A glutamate sits in a loop of bacterial 2-amino-3-ketobutyrate coenzyme A ligase, between a strand carrying two isoleucines and a helix carrying an aspartate. This enzyme is our target, and that patch, with its neighbouring loops and the end of the chain, faces a 124-residue nanobody.

Target sequence: MAANLASVDILEESEELVTRLRENGDFLKKELSAIGFNTGNSETPITPVIIGEAQDAKTFSAKLFENGVFATAIVFPTVPRGTARIRCMVSAAHSKNDLSLAVERFAKVGREMGIIS

Starting nanobody: QLQLVESGGGLVQAGGSLRLSCTASGRTYMMGWFRQGPGKEREFVASISRNGSSTYYADSVKGRFTISRDNAKNTLYLQMNSLKSEDTAVYYCAKIAANGPDQDKNVLKYVQVWGKGTRVTVSS

Modelled complex:
Amino acid sequence: MAANLASVDILEESEELVTRLRENGDFLKKELSAIGFNTGNSETPITPVIIGEAQDAKTFSAKLFENGVFATAIVFPTVPRGTARIRCMVSAAHSKNDLSLAVERFAKVGREMGIIS
Amino acid sequence: QLQLVESGGGLVQAGGSLRLSCTASGRTYMMGWFRQGPGKEREFVASISRNGSSTYYADSVKGRFTISRDNAKNTLYLQMNSLKSEDTAVYYCAKIAANGPDQDKNVLKYVQVWGKGTRVTVSS
């Protein structure tokens, strides 16, 4: 009886974490798309921000780091030439406030580089 | 605010040529040309990467149209050769957030800024 109750609690907690992860990924993707970035069609918690040129993606990543956001540039040969992107990982522990601040920093860098208006 | 202004449209006979220009008032990135024929949806024509190294074309214009850019002048070009009546449309210059190999039906979703358009009429 007690073991079954503990097992149910663990499963319910795991489902909540997966739900929060999905919600956080969806929030980030929605917000980045709304400000003009191409976030692809992935439904995973990994949200790409498509940049295009490899050096521009590297510069974008470096500027995000200067603004307190760690997101990795993914370039050829990991992805095809002309499709370089920024990889954003979210977790279930991220708050909406954390994500909103990250979106603000993406917007700042994207406008500075002319990628979005 | 970024503004895009097209020019070079006009009336031309089938088989003729026309060159469109688009001047940007500020910083751009990927750029493209779109067109809208009478009673039709706006459709993709061509796009070009920030440094000009990659170009993409709709199948209907491949081999006839050439997109190019001069970043020193903030100007985008479309050279249109062997014009057909089906090319009659308002042509729009556009700034696009990302447009590498992702030249699919959703490219309109990523247009950041539209120009005002320039009319091209191809007569028989």

Each round compares a variant with the template, meaning the best design so far. Every structure and binding effect described here is a computational prediction, not a measurement. Residues are numbered sequentially along each chain, without an antibody numbering scheme.

## Round 1: Y110D

Problem: Is Y110D predicted to be a gain-of-affinity substitution?

Solution: No, it reduces predicted affinity. The binder's Tyr110 rests against target Phe37 and Asn38 and hydrogen-bonds to the latter. With aspartate there, the nanobody has no reliable placement. A short, charged side chain probably cannot cover this surface as the ring does. The starting design remains the template.

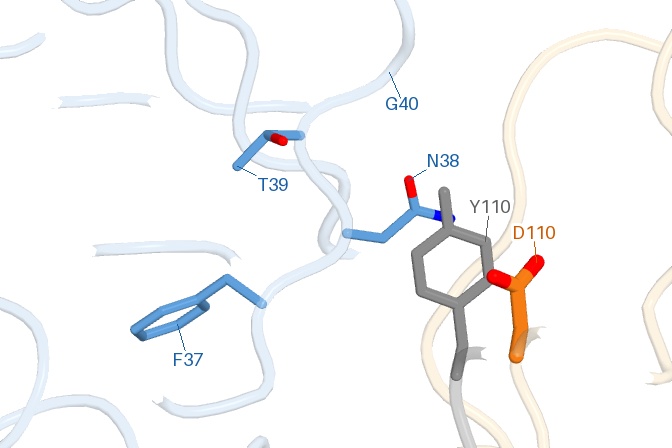
Y110D beside target Phe37, Asn38, Thr39 and Gly40, with the old side chain gray, the new one orange and target residues blue. Dashes in these pictures mark polar contacts in a single prediction; the text counts only contacts that most of the models share.

## Round 2: Y29H

Problem: Does Y29H raise, lower or preserve modelled binding?

Solution: It lowers modelled binding. The binder's Tyr29 hydrogen-bonds to target Asp56 and lies against Asp56, Gly114 and Ile115. The histidine variant does not dock convincingly, perhaps because its smaller, more polar ring cannot both fill the space and reach the aspartate.

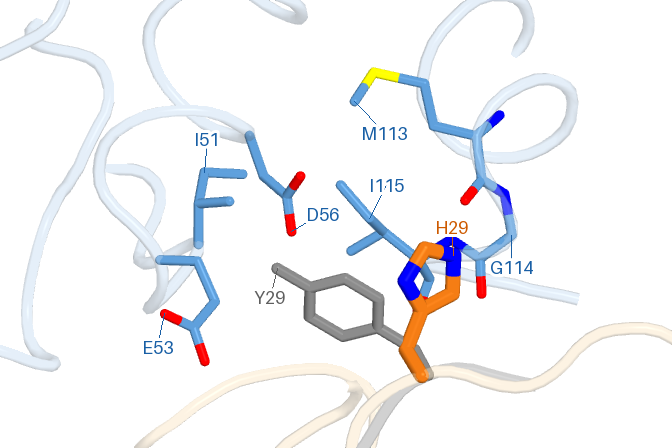
Y29H laid onto the template's pose, near target Ile51, Asp56, Gly114 and Ile115.

## Round 3: N51S and G100D

Problem: Would one expect the variant with N51S and G100D to bind less well than the template?

Solution: No, one would expect far better binding. The binder's Asn51 only grazes target Glu53, whereas Ser51 hydrogen-bonds to it through both backbone and side chain. Binder Gly100 has no steady partner, while Asp100 leans on target Thr83.

Elsewhere, binder Arg50 gains packing against target Asp56, and binder Gln112 loses its packing on target Ile116 and its hydrogen bond to the Ser117 backbone. Serine's short hydroxyl seems well suited to the glutamate, but the edits arrive together, so neither can take the credit alone. Both enter the template.

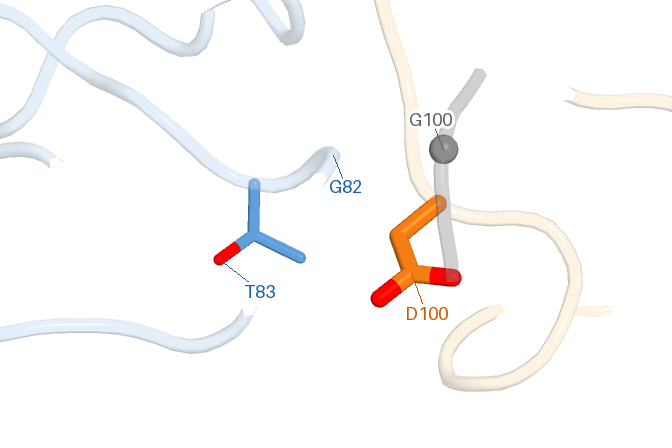
G100D beside target Gly82 and Thr83.

## Round 4: N99Y

Problem: Is it true that N99Y would leave predicted binding unaffected?

Solution: Yes, the prediction is essentially unchanged. The binder's Asn99 brushes target Asn38 and Ile50, and tyrosine does no more despite its size. The ring apparently finds nothing to settle against, and the template keeps Asn99.

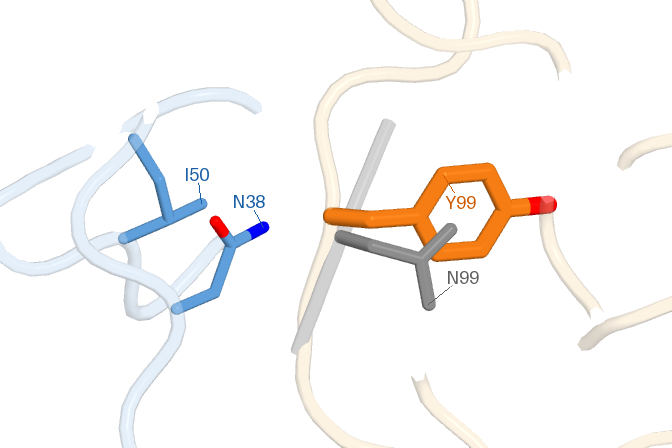
N99Y beside target Asn38 and Ile50.

## Round 5: Y110L

Problem: Could Y110L cost the binder some of its modelled grip?

Solution: No, the modelled grip tightens. In this template the binder's Tyr110 packs only against target Asn38, and leucine touches that residue more lightly still, so the contacts do not explain the gain. Taken with Y110D, the result suggests that the position suits a hydrophobic side chain but needs no ring. Leu110 joins the template.

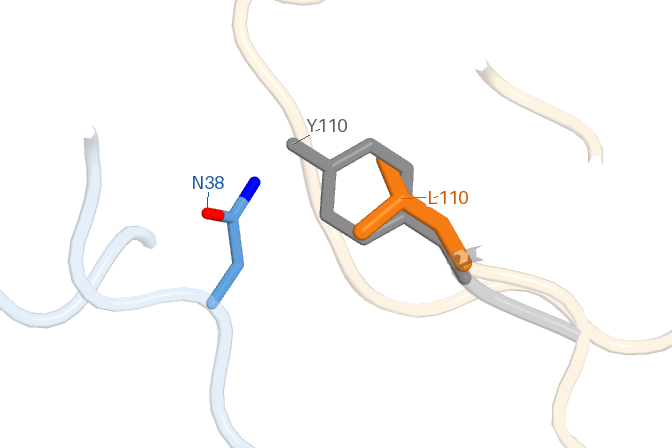
Y110L beside target Asn38.

## Round 6: D104L

Problem: Is D104L a gain-of-affinity edit in the prediction?

Solution: No, computed affinity falls. The binder's Asp104 hydrogen-bonds to target Asn38, which a leucine side chain cannot do, and Leu104 finds no lasting contact. Binder Gln103 picks up a hydrogen bond to Asn38, but binder Tyr29 loses its packing against target Ile51. The replacement bond seems not to cover those losses.

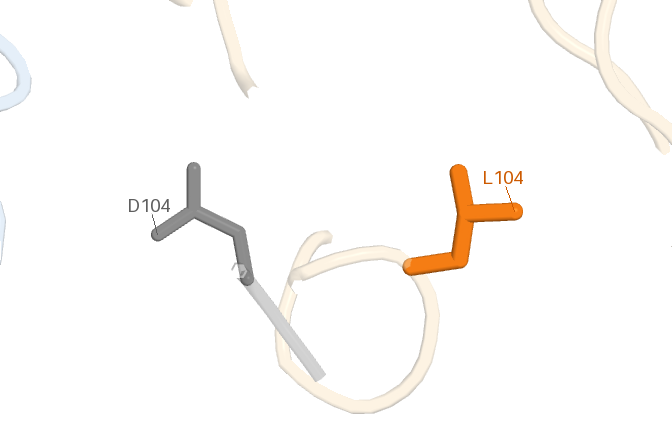
D104L with the old binder laid onto the new pose and no target residue close enough to draw.

## Round 7: A98I

Problem: Is A98I expected to raise, lower or preserve binding?

Solution: It lowers expected binding sharply. The binder's Ala98 nestles against Ile50 and Ile51 on the target strand, while its backbone hydrogen-bonds to target Asn38. Isoleucine matches that greasy strand chemically, yet the variant has no dependable pose. Its branched bulk probably does not fit where a methyl group does.

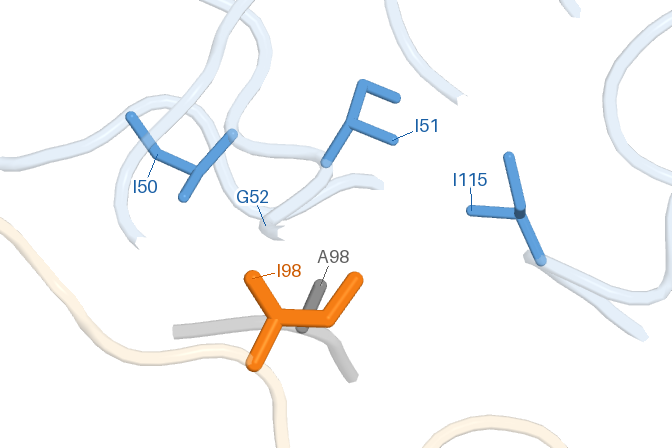
A98I beside target Ile50, Ile51, Gly52 and Ile115.

## Round 8: N99I and D100T

Problem: Would one anticipate weaker binding with N99I and D100T together?

Solution: Yes, much weaker binding is predicted. In the current template, binder Asp100 packs against target Thr83 and forms a salt bridge with Arg85, while binder Asn99 only skims target Asn38, Ile50 and Gly82. The double variant cannot be placed with confidence. Losing the negative charge is a plausible cause, though neither edit is tested alone.

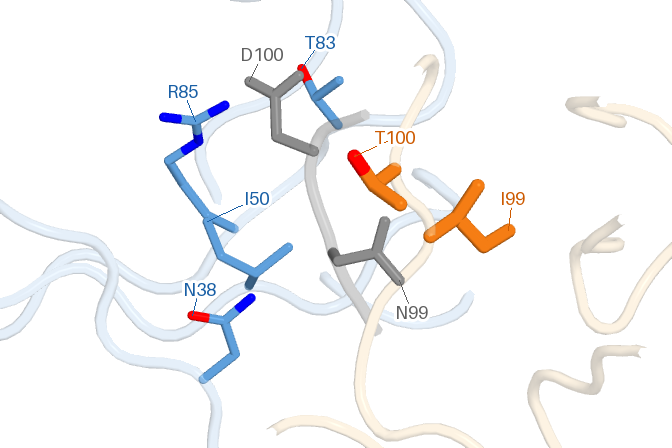
N99I and D100T laid onto the template's pose, near target Asn38, Ile50, Thr83 and Arg85.

## Round 9: R50H

Problem: Would R50H leave computed binding unaffected?

Solution: No, computed binding drops steeply. The binder's Arg50 lies against target Glu53 and Asp56, forms salt bridges with both, and hydrogen-bonds to Glu53 through its backbone. With histidine, no convincing complex emerges. Being shorter and mostly neutral, it likely cannot serve this acidic pair.

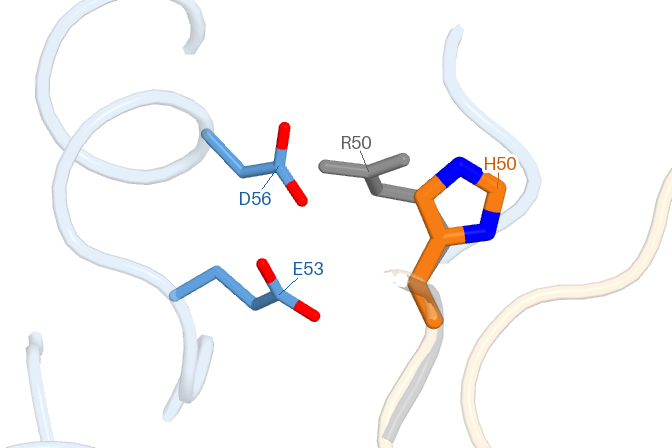
R50H laid onto the template's pose, near target Glu53 and Asp56.

## Round 10: A98R

Problem: Could A98R loosen the binder's predicted grip?

Solution: Yes, the predicted grip loosens greatly. Where binder Ala98 fits against target Ile50 and Ile51, the arginine variant has no settled position. Arginine brings both length and charge to a hydrophobic spot. Since uncharged isoleucine also fares badly, size is the likely shared problem.

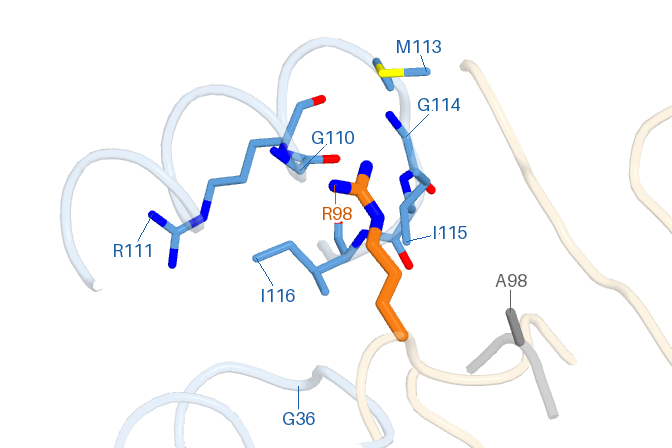
A98R laid onto the template's pose, near target Gly36, Arg111, Gly114, Ile115 and Ile116.

## Round 11: Y29R and A97T

Problem: Do Y29R and A97T together bring a predicted gain of affinity?

Solution: No, they greatly reduce predicted affinity. The binder's Tyr29 now hydrogen-bonds to target Asp56 and the Ile51 backbone, and packs against those residues, Gly114 and Ile115. Binder Ala97 makes only glancing contact with target Gly36 and Asn38. The variant lacks a reliable pose. Losing the well-connected tyrosine is the natural suspect, but the threonine could contribute too.

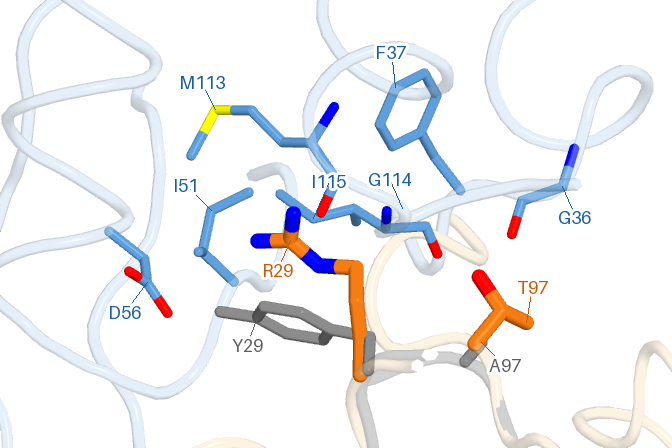
Y29R and A97T laid onto the template's pose, near target Gly36, Phe37, Ile51, Asp56 and Ile115.

## Round 12: S49H

Problem: Does S49H raise, lower or preserve computed binding?

Solution: It lowers computed binding by a wide margin. The binder's Ser49 hydrogen-bonds to target Glu53, whereas histidine merely presses against Gly52 and Glu53. Next door, binder Arg50 loses its backbone hydrogen bond and packing with Glu53, and binder Arg27 slips off target Gly114.

New contacts appear, a hydrogen bond from binder Ser54 to target Glu53 and packing of binder Asp100 against target Ile50, but they evidently do not compensate. The ring seems to crowd the glutamate out of its arrangement with the binder loop.

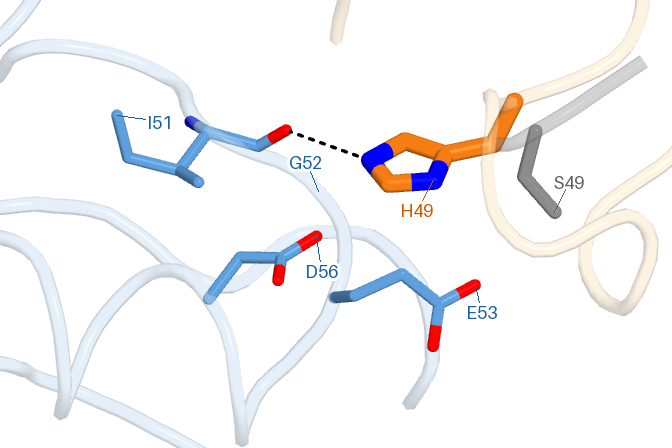
S49H beside target Ile51, Gly52, Glu53 and Asp56.

## Round 13: V113L

Problem: Should we expect the V113L variant to bind less well than the template?

Solution: Yes, weaker binding is expected. The binder's Val113 just reaches Ser117, the target's last residue, and leucine has no steady contact. So faint a loss does not readily explain the result.

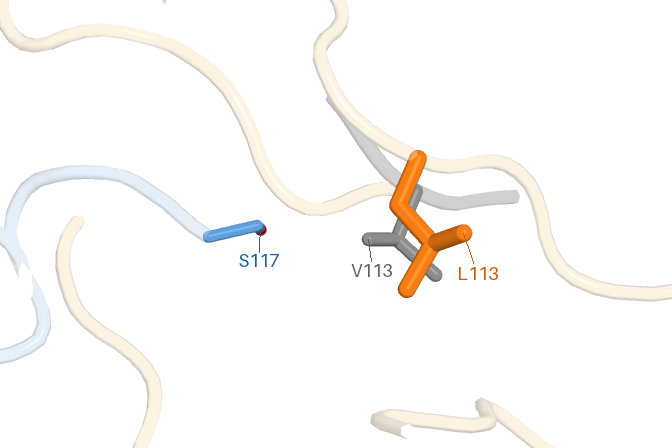
V113L beside target Ser117.

## Round 14: S49F

Problem: Is it true that S49F makes no difference to modelled binding?

Solution: No, modelled binding falls a long way. Phenylalanine removes the hydroxyl that binder Ser49 offers target Glu53, and the nanobody's placement becomes uncertain. Together with S49H, this suggests that a bulky ring cannot stand in for a small hydrogen-bond donor here.

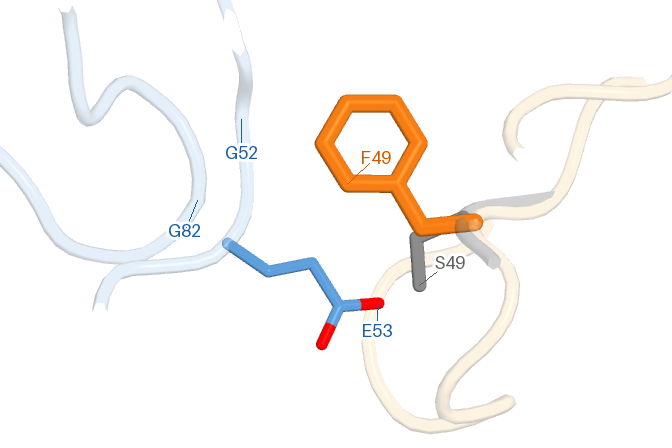
S49F laid onto the template's pose, near target Gly52, Glu53 and Gly82.

## Round 15: Y29T

Problem: Could Y29T cost the binder some of its computed hold?

Solution: Yes, the computed hold is far looser, and the variant does not dock reliably. Threonine keeps a hydroxyl, but it is probably too short to reach target Asp56 and the Ile51 backbone as binder Tyr29 does. It also has no ring to lay against target Gly114 and Ile115.

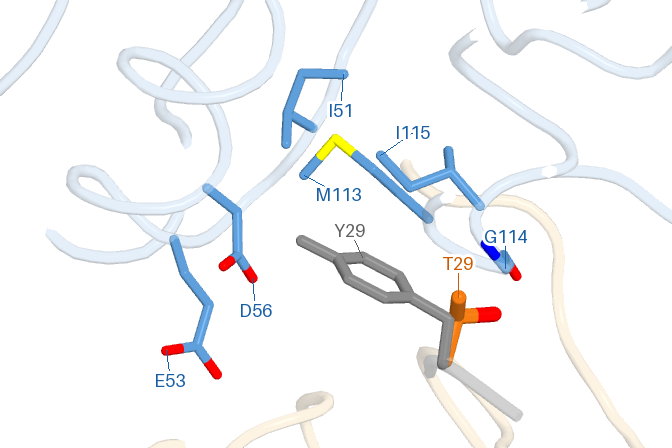
Y29T laid onto the template's pose, near target Ile51, Asp56, Gly114 and Ile115.

## Round 16: Q112I

Problem: Is Q112I predicted to improve affinity?

Solution: No, predicted affinity is about the same. The binder's Gln112 hydrogen-bonds to the backbone of target Gly36 and Ile115, while isoleucine packs against Ser117 instead. Binder Lys95 loses its hydrogen bond to Ser117, and binder Ser49 gains packing against target Glu53. The exchange appears to even out, and the template keeps Gln112.

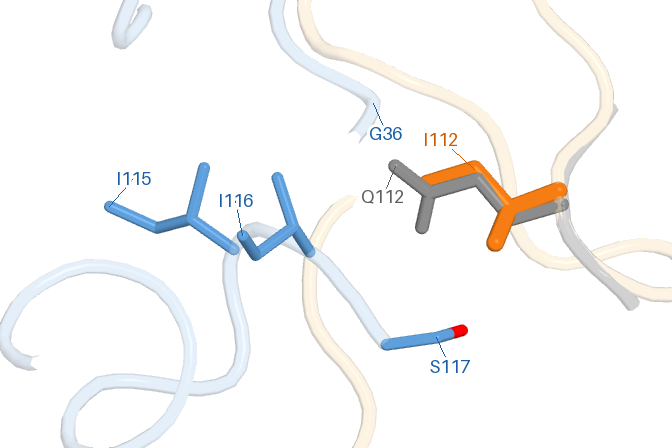
Q112I beside target Gly36, Ile115, Ile116 and Ser117.

## Round 17: R50Y

Problem: Does R50Y raise, lower or preserve predicted binding?

Solution: It lowers predicted binding severely. Tyrosine is large and can donate a hydrogen bond, but it cannot reproduce the salt bridges from binder Arg50 to target Glu53 and Asp56. As with histidine, no trustworthy pose remains, which points to a need for positive charge on a long, flexible side chain.

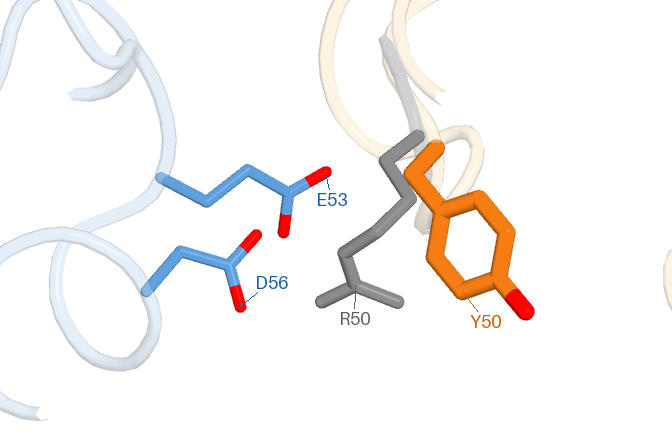
R50Y laid onto the template's pose, near target Glu53 and Asp56.

## Round 18: A98P

Problem: Would one expect the A98P variant to bind less well than the template?

Solution: No, one would expect better binding. Like alanine, binder Pro98 packs against target Ile50 and Ile51 and makes a backbone hydrogen bond to Asn38. It also reaches target Ile115, although binder Arg50 gives up its packing against target Asp56.

Proline's ring folds back onto the backbone, so it plausibly adds hydrophobic surface without projecting as far as isoleucine or arginine. It may also stiffen the loop. Pro98 joins the template.

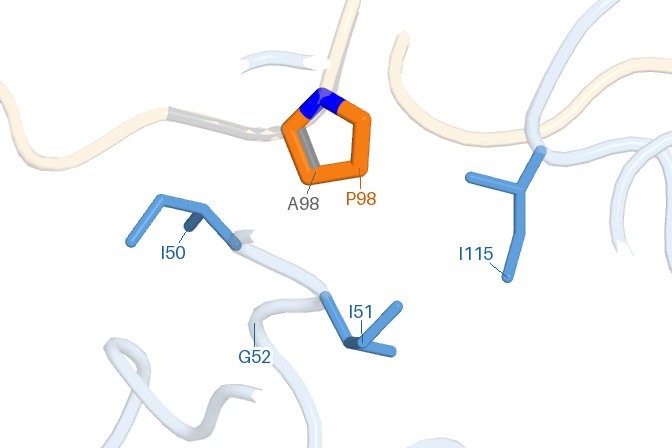
A98P beside target Ile50, Ile51, Gly52 and Ile115.

## The resulting design

The best design overall carries N51S, A98P, G100D and Y110L. It is predicted to bind far better than the starting nanobody, and its interface is modelled with confidence.

Final nanobody: QLQLVESGGGLVQAGGSLRLSCTASGRTYMMGWFRQGPGKEREFVASISRSGSSTYYADSVKGRFTISRDNAKNTLYLQMNSLKSEDTAVYYCAKIAPNDPDQDKNVLKLVQVWGKGTRVTVSS

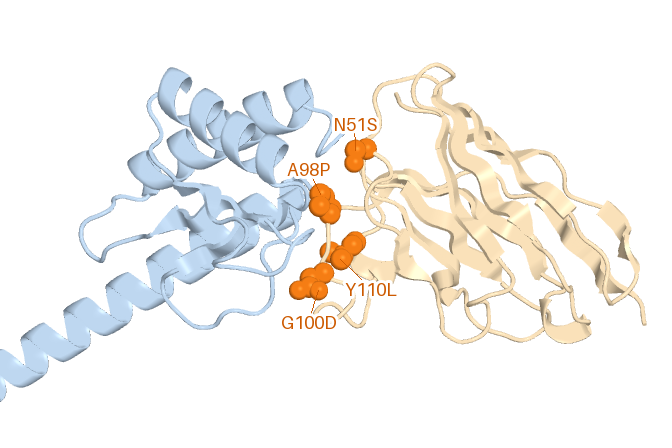
The whole final complex, with the target pale blue, the binder pale orange and the side chains that differ from the start as orange spheres.

## What this target wants

The predictions favor meeting the target's acidic pair, Glu53 and Asp56, with an arginine flanked by small hydrogen-bond donors. Binder Arg50 forms salt bridges with both acids, while Ser49 and Ser51 hydrogen-bond to the glutamate. They also favor tyrosine at binder position 29, which combines hydrogen bonds to target Asp56 and the Ile51 backbone with packing that extends to Gly114 and Ile115.

Against the target's hydrophobic Ile50, Ile51 and Ile115, the preferred residue at binder position 98 is compact and nonpolar, with proline ahead of alanine. Around target Asn38, the favored binder residues are Asp104 for hydrogen bonding and Leu110, which packs against it in the final complex. Binder Asp100, beside target Thr83, is worth keeping, though like Ser51 it is only ever changed alongside another edit.

The edits to avoid on the binder, by these predictions, are rings at 49, loss of the arginine at 50 or the tyrosine at 29, long or branched side chains at 98, aspartate at 110, and leucine at 104 or 113. There is more freedom at 99 and 112, where tyrosine and isoleucine, respectively, leave predicted binding about the same.